Nanobody variants against a Lactobacillus bacteriocin immunity protein

The nanobody covered a surface of the Lactobacillus bacteriocin immunity protein formed by two helical stretches and the loop between them, where nonpolar side chains lay among polar and charged ones. All complexes described here were computed models, and the binding outcomes were predicted from them rather than measured.

Target sequence: MKRCDVERDENRMVSSKEKLQQVLMDLQKECADDRDTTALIDNALDDLKHNVDLDKVIFRLNQNISNYSLAHNFKLSPALTKLQIMLRENPNKWTDAGLTGSI

Starting nanobody, numbered sequentially rather than by an antibody scheme: QVQLQESGGGLVQAGGSLRLSCAASGFIESLDDIGWYRQAPGKEREFVAAIVKGDRLVYADSVKGRFTISRDNAKNTVYLQMNSLKPEDTAVYYCAAMLLAGGRSYAYWGQGTQVTVSS

In silico complex, binder last:
Amino acid sequence: MKRCDVERDENRMVSSKEKLQQVLMDLQKECADDRDTTALIDNALDDLKHNVDLDKVIFRLNQNISNYSLAHNFKLSPALTKLQIMLRENPNKWTDAGLTGSI
Amino acid sequence: QVQLQESGGGLVQAGGSLRLSCAASGFIESLDDIGWYRQAPGKEREFVAAIVKGDRLVYADSVKGRFTISRDNAKNTVYLQMNSLKPEDTAVYYCAAMLLAGGRSYAYWGQGTQVTVSS
Repeated sequence: MKRCDVERDENRMVSSKEKLQQVLMDLQKECADDRDTTALIDNALDDLKHNVDLDKVIFRLNQNISNYSLAHNFKLSPALTKLQIMLRENPNKWTDAGLTGSI
Repeated sequence: QVQLQESGGGLVQAGGSLRLSCAASGFIESLDDIGWYRQAPGKEREFVAAIVKGDRLVYADSVKGRFTISRDNAKNTVYLQMNSLKPEDTAVYYCAAMLLAGGRSYAYWGQGTQVTVSS
């Protein structure tokens, strides 16, 4: 029954890391009943908390989402679907080189 | 709507080769991922190989080095070249695809083609 939607807040002068962190936190709140999705999101948040390079976090997210899909007969949870679309659409938006991106 | 149809299955001796084909209706290049799963009797369906978006190829460990996935966009067809076949490869092979659109994930499955590898 659960929908994994992201509620949008005002975006003011935030880095790409902060943007990704907020997206992941919003998705985490929306997907409590899917353990595999929650674990994937929690691991990415933990990486950000420990200052893993943003490029590495995004690379691992893409890999882990693909692995989830392949292991689940080409199915993604709603939260992972939204996340994958965001990550695949404009992968360079998440680099620190151009820090005022959109999601 | 995407429709997938497998062909090329059959009976082959261990060590032999088969090439499976998956014809797609619609635009195969618009799909996010496309690939192959298999299901042996009494077992759960398992991943075999896929082409994921960005033309990245992914293989299950059990088939690496023996199977090759490829795509011909002009023919809207995906192929699975299976070499060095083993009795353990005996299964119904399914072509499958995924599309991410409108905030949703959609999966499409073919009817399956039987591959039987005799010892």

In the starting model, binder residues F47, A50 and V58 rested against target L70, while binder D33, Y37, A96 and M98 surrounded target F74. The binder's D32 and D33 formed salt bridges with target R88. Each variant was made from the best design at that point, called the parent sequence, and compared with it. All mutations were in the binder.

The first variant changed D to W at position 33, in CDR1, where the aspartate lay against target F74 and paired with target R88. Predicted binding was much weaker, and the variant could not be placed reliably on the target. Tryptophan removed the negative charge and added a large ring, either of which could have hurt.

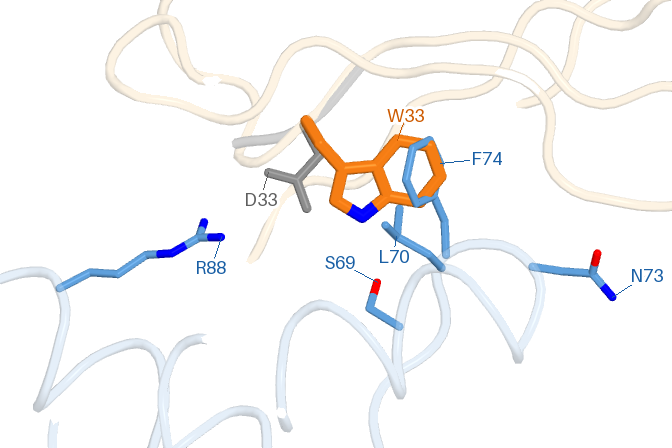
D to W at position 33, overlaid on the parent's pose, with the old side chain gray, the new one orange, and target S69, L70, N73, F74 and R88 blue. Dashes in these pictures mark polar contacts in a single prediction; the text counts only contacts that most of the models share.

Two CDR3 mutations came together, A to F at position 97 and S to L at position 105. The alanine had grazed target F74, and the serine target F74, L76 and T81. The variant scored far below the parent sequence and gave no dependable binding geometry. The larger nonpolar side chains may have disturbed CDR3, but their effects could not be separated.

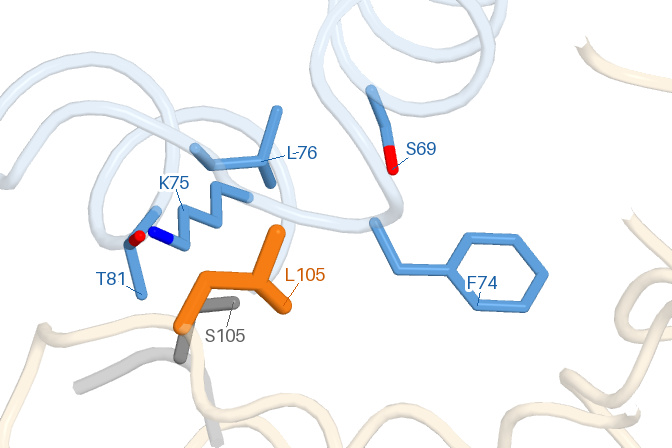
S to L at position 105, overlaid on the parent's pose, with target S69, F74, K75, L76 and T81.

D to I at position 33 put a branched hydrocarbon in place of the aspartate that met target F74 and R88. Predicted affinity decreased, and the binder's placement was uncertain. Isoleucine can in principle pack against an aromatic ring but cannot pair with arginine, so the missing salt bridge was a likely cause.

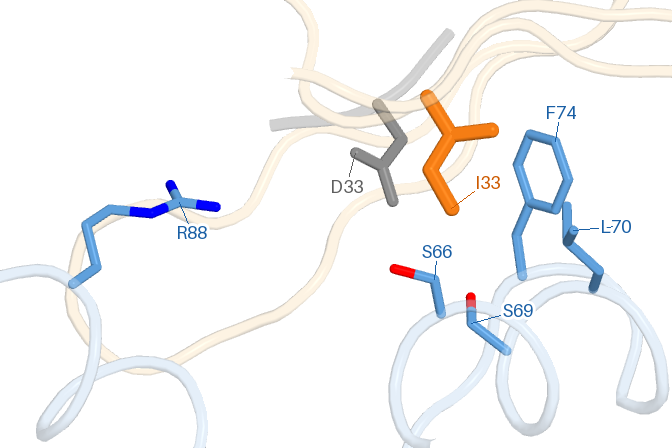
D to I at position 33, with target S66, S69, L70, F74 and R88.

Another variant combined G to S at position 35, in CDR1, with G to A at position 103, in CDR3. The former glycine had lightly touched target F74, and the latter target T81 and I85. The pair was predicted to destabilize the complex greatly, leaving no trustworthy contacts to inspect. Glycine fits tight spaces and unusual backbone turns, and either site may have depended on that.

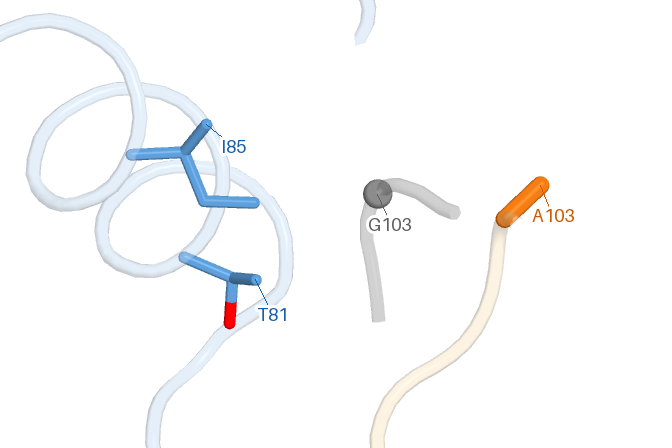
G to A at position 103, overlaid on the parent's pose, with target T81 and I85.

D to M at position 33 was paired with M to F at position 98, in CDR3. Both original residues touched target F74, with the aspartate also reaching target R88 and the methionine target L76. The modelled interface deteriorated sharply, and no reliable arrangement emerged. Loss of the salt bridge probably contributed again, which left the effect of the phenylalanine unknown.

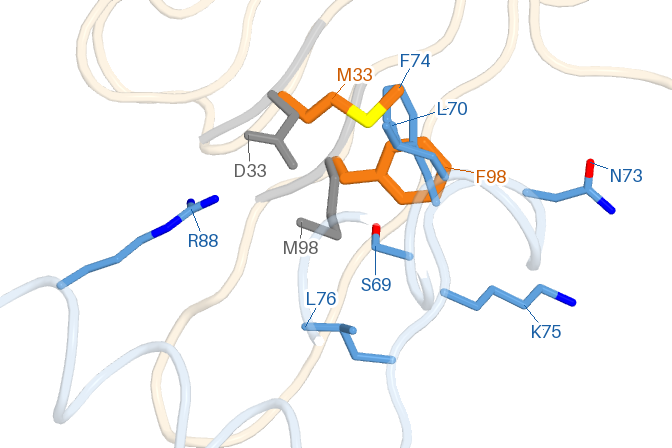
M to F at position 98 and D to M at position 33, overlaid on the parent's pose, with target S69, L70, N73, F74, K75, L76 and R88.

S to D at position 105 placed an acid where the serine had skimmed target F74, L76 and T81. Predicted affinity decreased steeply, and the model gave no clear placement. A short carboxylate is costly to strip of water, and these uncharged neighbors probably offered little in return.

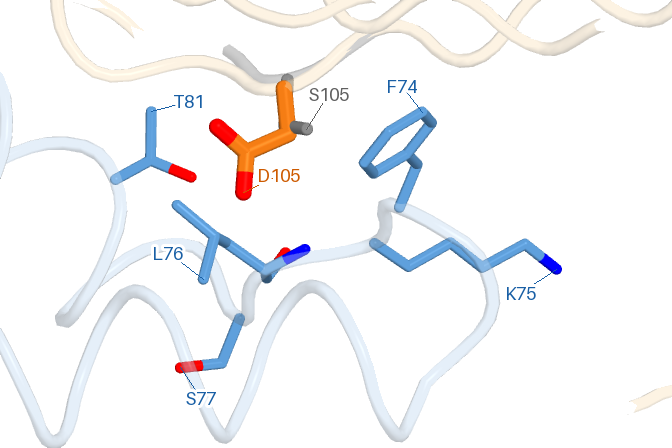
S to D at position 105, overlaid on the parent's pose, with target F74, K75, L76, S77 and T81.

K to E at position 53 reversed the charge of a CDR2 residue that lay against target R88. Predicted binding was stronger, and this variant became the parent sequence. The glutamate kept the packing and added a salt bridge to that arginine, while binder V52 gained contact with target L70. The salt bridge may have helped in this setting, although the gain could also have come from removing lysine in particular or from better seating of CDR2.

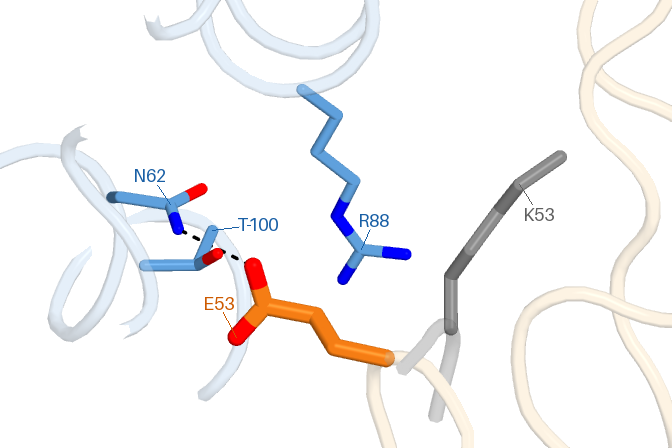
K to E at position 53, with target N62, R88 and T100.

On the new parent, D to R at position 33 reversed the charge of the residue touching target F74 and bridging to target R88. The variant scored below the parent sequence. The new arginine hydrogen-bonded to target S66, S69 and Q84 and lay against target S66, S69 and F74. These additions apparently did not repay the loss of the aspartate's charge pairing.

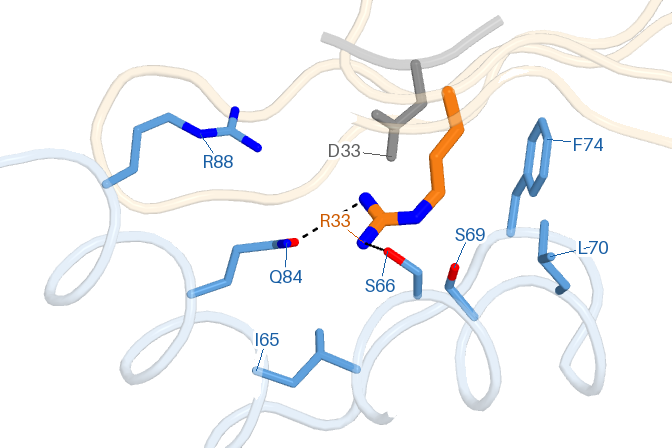
D to R at position 33, with target I65, S66, S69, L70, F74, Q84 and R88.

E to V at position 53 came with A to L at position 96, in CDR3. The glutamate had paired with target R88, and the alanine had sat against target F74. Predicted binding was far weaker. The valine only brushed target N62 and S66, the leucine still met target F74, and binder A50 lost its contact with target L70. Extra bulk at position 96 may have pushed the surfaces apart, but neither mutation was tested alone.

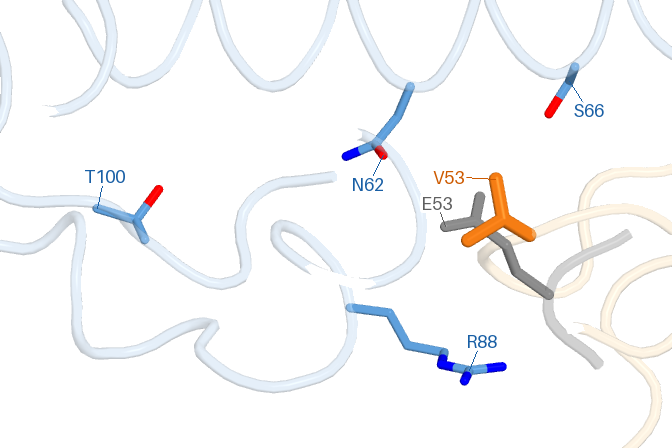
E to V at position 53, with target N62, S66, R88 and T100.

M to L at position 98 exchanged one nonpolar side chain for another at a site that, in this parent, contacted target F74. The modelled interface improved, and the leucine was carried forward with binder E53. It touched the same target residue, so the contacts did not explain the gain. Leucine is less flexible than methionine and may have settled against the ring at lower cost.

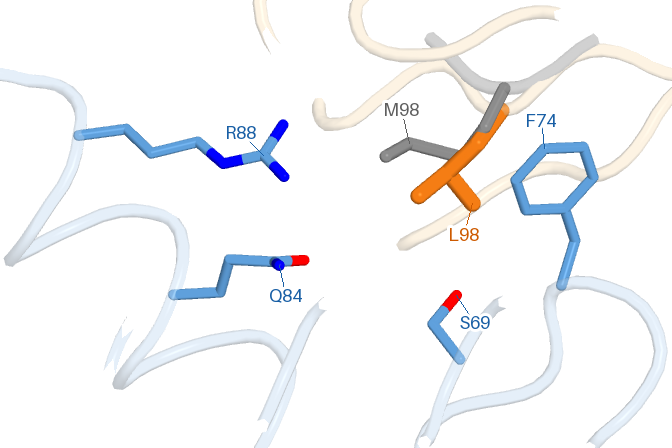
M to L at position 98, with target S69, F74, Q84 and R88.

Within CDR3, A to V at position 96 was combined with L to R at position 100. The alanine had adjoined target F74, and the leucine had lain across target Q84, I85 and R88. Predicted affinity decreased greatly, with no dependable model of the bound state. Crowding at position 96 or a positive charge near target R88 could each have been responsible.

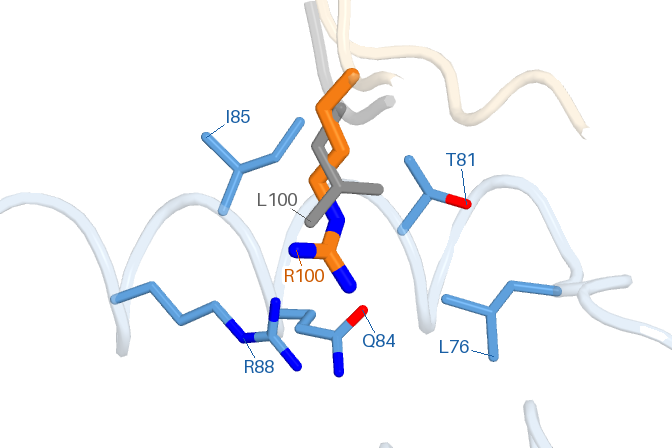
L to R at position 100, overlaid on the parent's pose, with target L76, T81, Q84, I85 and R88.

The next variant carried V to Y at position 52, in CDR2, and G to K at position 103. The valine had rested on target L70, while the glycine had made glancing contact with target T81, K82 and I85. It scored far below the parent sequence and could not be positioned with confidence. Both mutations added bulk, and the lysine might also have been repelled by target K82, but the cause remained unresolved.

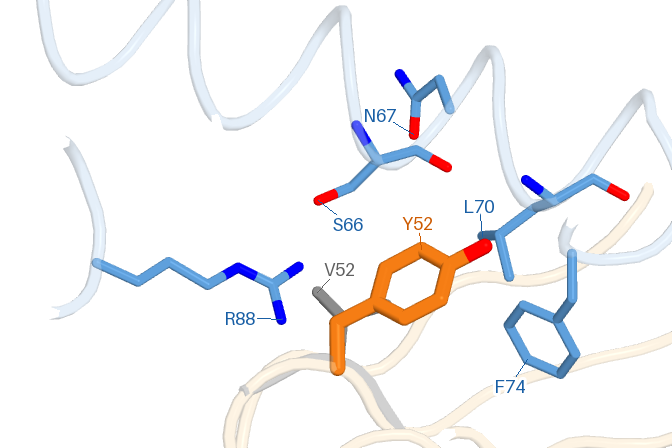
V to Y at position 52, overlaid on the parent's pose, with target S66, N67, L70, F74 and R88.

L to R at position 99 and S to R at position 105 were made together in CDR3. The leucine had no consistent target contact, and the serine only grazed target L76 and T81. The pair was predicted to stabilize the complex, and both mutations joined the parent sequence. Binder R105 lay along target L76 and T81 and hydrogen-bonded to target S69, Q84 and the backbone of F74. Binder R99 made no lasting contact, and binder E53 lost a hydrogen bond to target N62. The contacts suggested a role for the long, hydrogen-donating side chain at position 105, although this variant could not divide the credit.

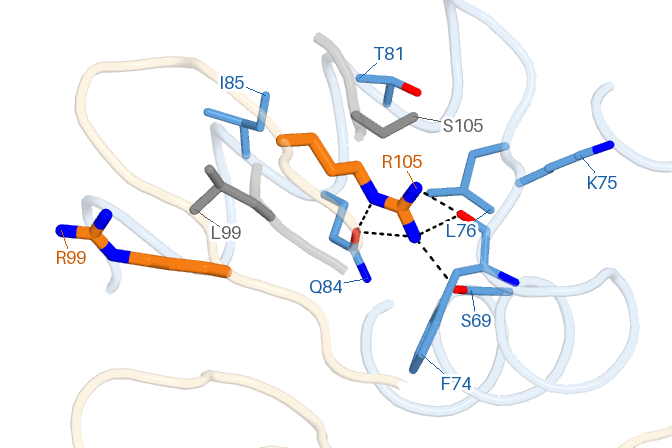
S to R at position 105 and L to R at position 99, with target S69, F74, K75, L76, T81, Q84 and I85.

R to S at position 56, in CDR2, accompanied L to I at position 100. The arginine had brushed target Q63, S66 and N67, and the leucine had covered target Q84, I85 and R88. Predicted binding was about the same, so the parent sequence stayed. The serine had no regular partner, while the isoleucine kept the leucine's contacts and reached target E89. The backbone of binder G102 also bonded to target E89, binder R105 met target I85, and binder A107 met target F74. Either both mutations were tolerated or their effects offset each other.

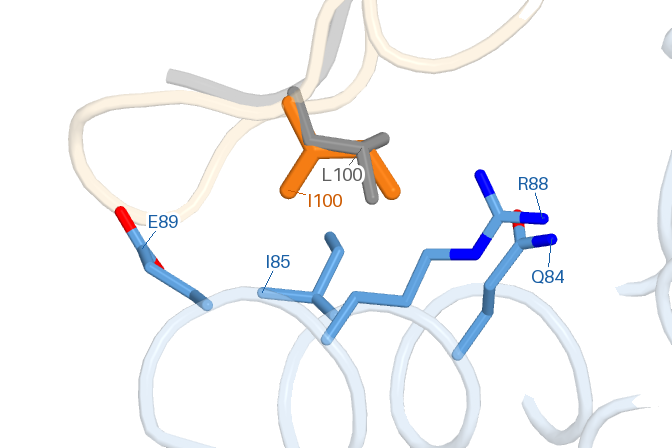
L to I at position 100, with target Q84, I85, R88 and E89.

D to G at position 33 and R to E at position 105 replaced, respectively, a salt-bridge partner of target R88 and the side chain bonded to target S69, Q84 and the F74 backbone. The modelled interface deteriorated severely. The binder shifted, with the glycine making no stable contact and the glutamate lying against target F74, K75 and L76 and bonding to the L76 backbone. Binder D32 gained a salt bridge to target R88, but binder A50, L100 and W109 lost their packing against target L70, R88 and N73, respectively. Removing both sets of polar contacts at once probably unseated the wider interface.

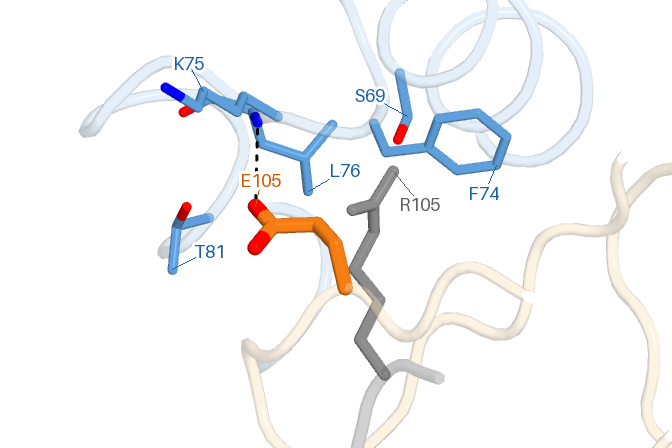
R to E at position 105, with the parent binder overlaid on the new pose beside target S69, F74, K75, L76 and T81.

E to L at position 53 removed the charge from a side chain that both leaned on target R88 and formed a salt bridge with it. Predicted affinity was essentially unchanged, and the glutamate was retained. The leucine lay against target N62 and R88, binder V52 reached target S66, and the backbones of binder D32 and G102 bonded to target R88 and E89, respectively. This salt bridge thus appeared replaceable, perhaps because the other contacts compensated.

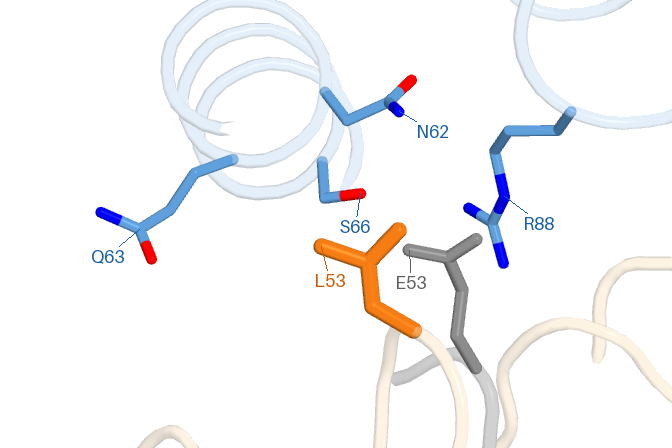
E to L at position 53, with target N62, Q63, S66 and R88.

R to H at position 105 shortened the side chain that ran along target L76 and T81 and bonded to target S69, Q84 and the F74 backbone. Predicted binding was weaker. Histidine preserved those contacts except for the hydrogen bond to target S69. Arginine's greater reach, and possibly its positive charge, therefore seemed to matter here.

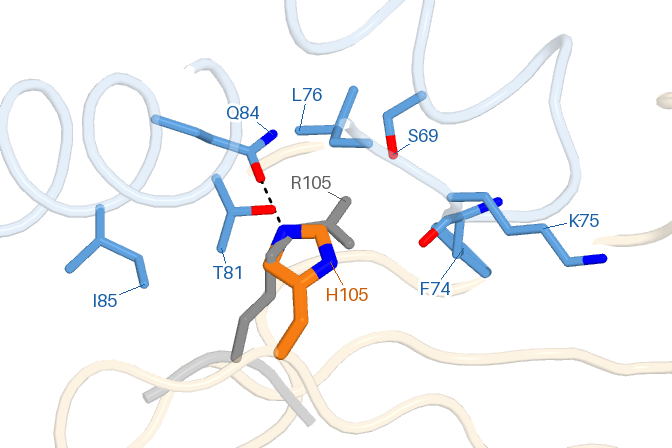
R to H at position 105, with target S69, F74, K75, L76, T81, Q84 and I85.

E to R at position 53 put a positive charge where the glutamate had paired with target R88. The variant scored about level with the parent sequence and was not adopted. The new arginine packed against target R88 and hydrogen-bonded to its backbone, despite the closeness of like charges. Charge alone was therefore unlikely to explain the earlier advantage of glutamate over lysine, though the surrounding sequence had since changed.

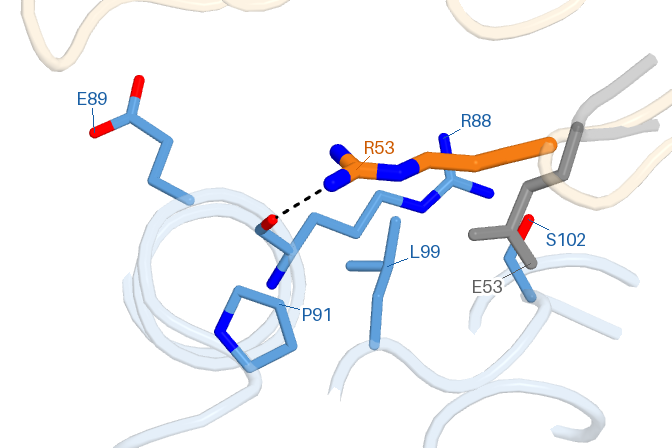
E to R at position 53, with target R88, E89, P91, L99 and S102.

E to G at position 53 was combined with R to T at position 105. The glutamate had engaged target R88, and the arginine had spanned target S69, F74, L76, T81 and Q84. Predicted affinity decreased. The glycine kept only a marginal contact with target R88, as did the threonine with target L76 and T81. Given the tolerance of position 53 to leucine and arginine, the lost hydrogen bonds at position 105 were the likelier cause, but glycine could have contributed.

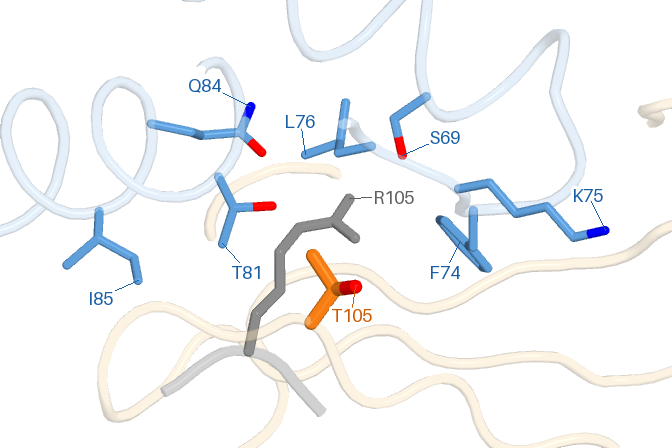
R to T at position 105, with target S69, F74, K75, L76, T81, Q84 and I85.

The best design overall carried K to E at position 53, M to L at position 98, L to R at position 99 and S to R at position 105. It scored far above the starting nanobody, and its interface was predicted with confidence.

Final sequence: QVQLQESGGGLVQAGGSLRLSCAASGFIESLDDIGWYRQAPGKEREFVAAIVEGDRLVYADSVKGRFTISRDNAKNTVYLQMNSLKPEDTAVYYCAALRLAGGRRYAYWGQGTQVTVSS

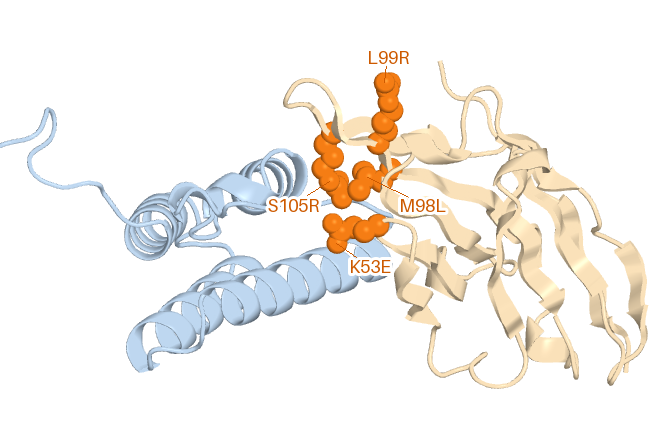
The whole final complex, with the target pale blue, the binder pale orange and the side chains that differ from the start shown as orange spheres.

Taken together, the predictions favored a binder that enclosed target L70 and F74 in closely fitting, largely nonpolar side chains. Binder Y37, F47, A50 and V58 covered the leucine, while binder D33, Y37, A96 and L98 surrounded the phenylalanine, with leucine preferred to methionine at position 98. A branched hydrocarbon at binder position 100 suited the helical surface of target Q84, I85 and R88. Around this core, binder R45 and W109 met target N73, and the backbone of binder G103 bonded to target E89.

Among the polar contacts, the predictions favored aspartate at binder position 33 to pair with target R88, and arginine at position 105 to reach target S69, Q84 and the F74 backbone. Position 53 was more permissive, with glutamate, leucine and arginine faring similarly and lysine scoring below glutamate. The models disfavored every variant that replaced binder D33, put an acid at position 105 or shortened the arginine there. They also disfavored variants with larger residues at binder positions 35, 52, 96, 97 or 103, or arginine at position 100, although those cautions rested entirely on paired mutations.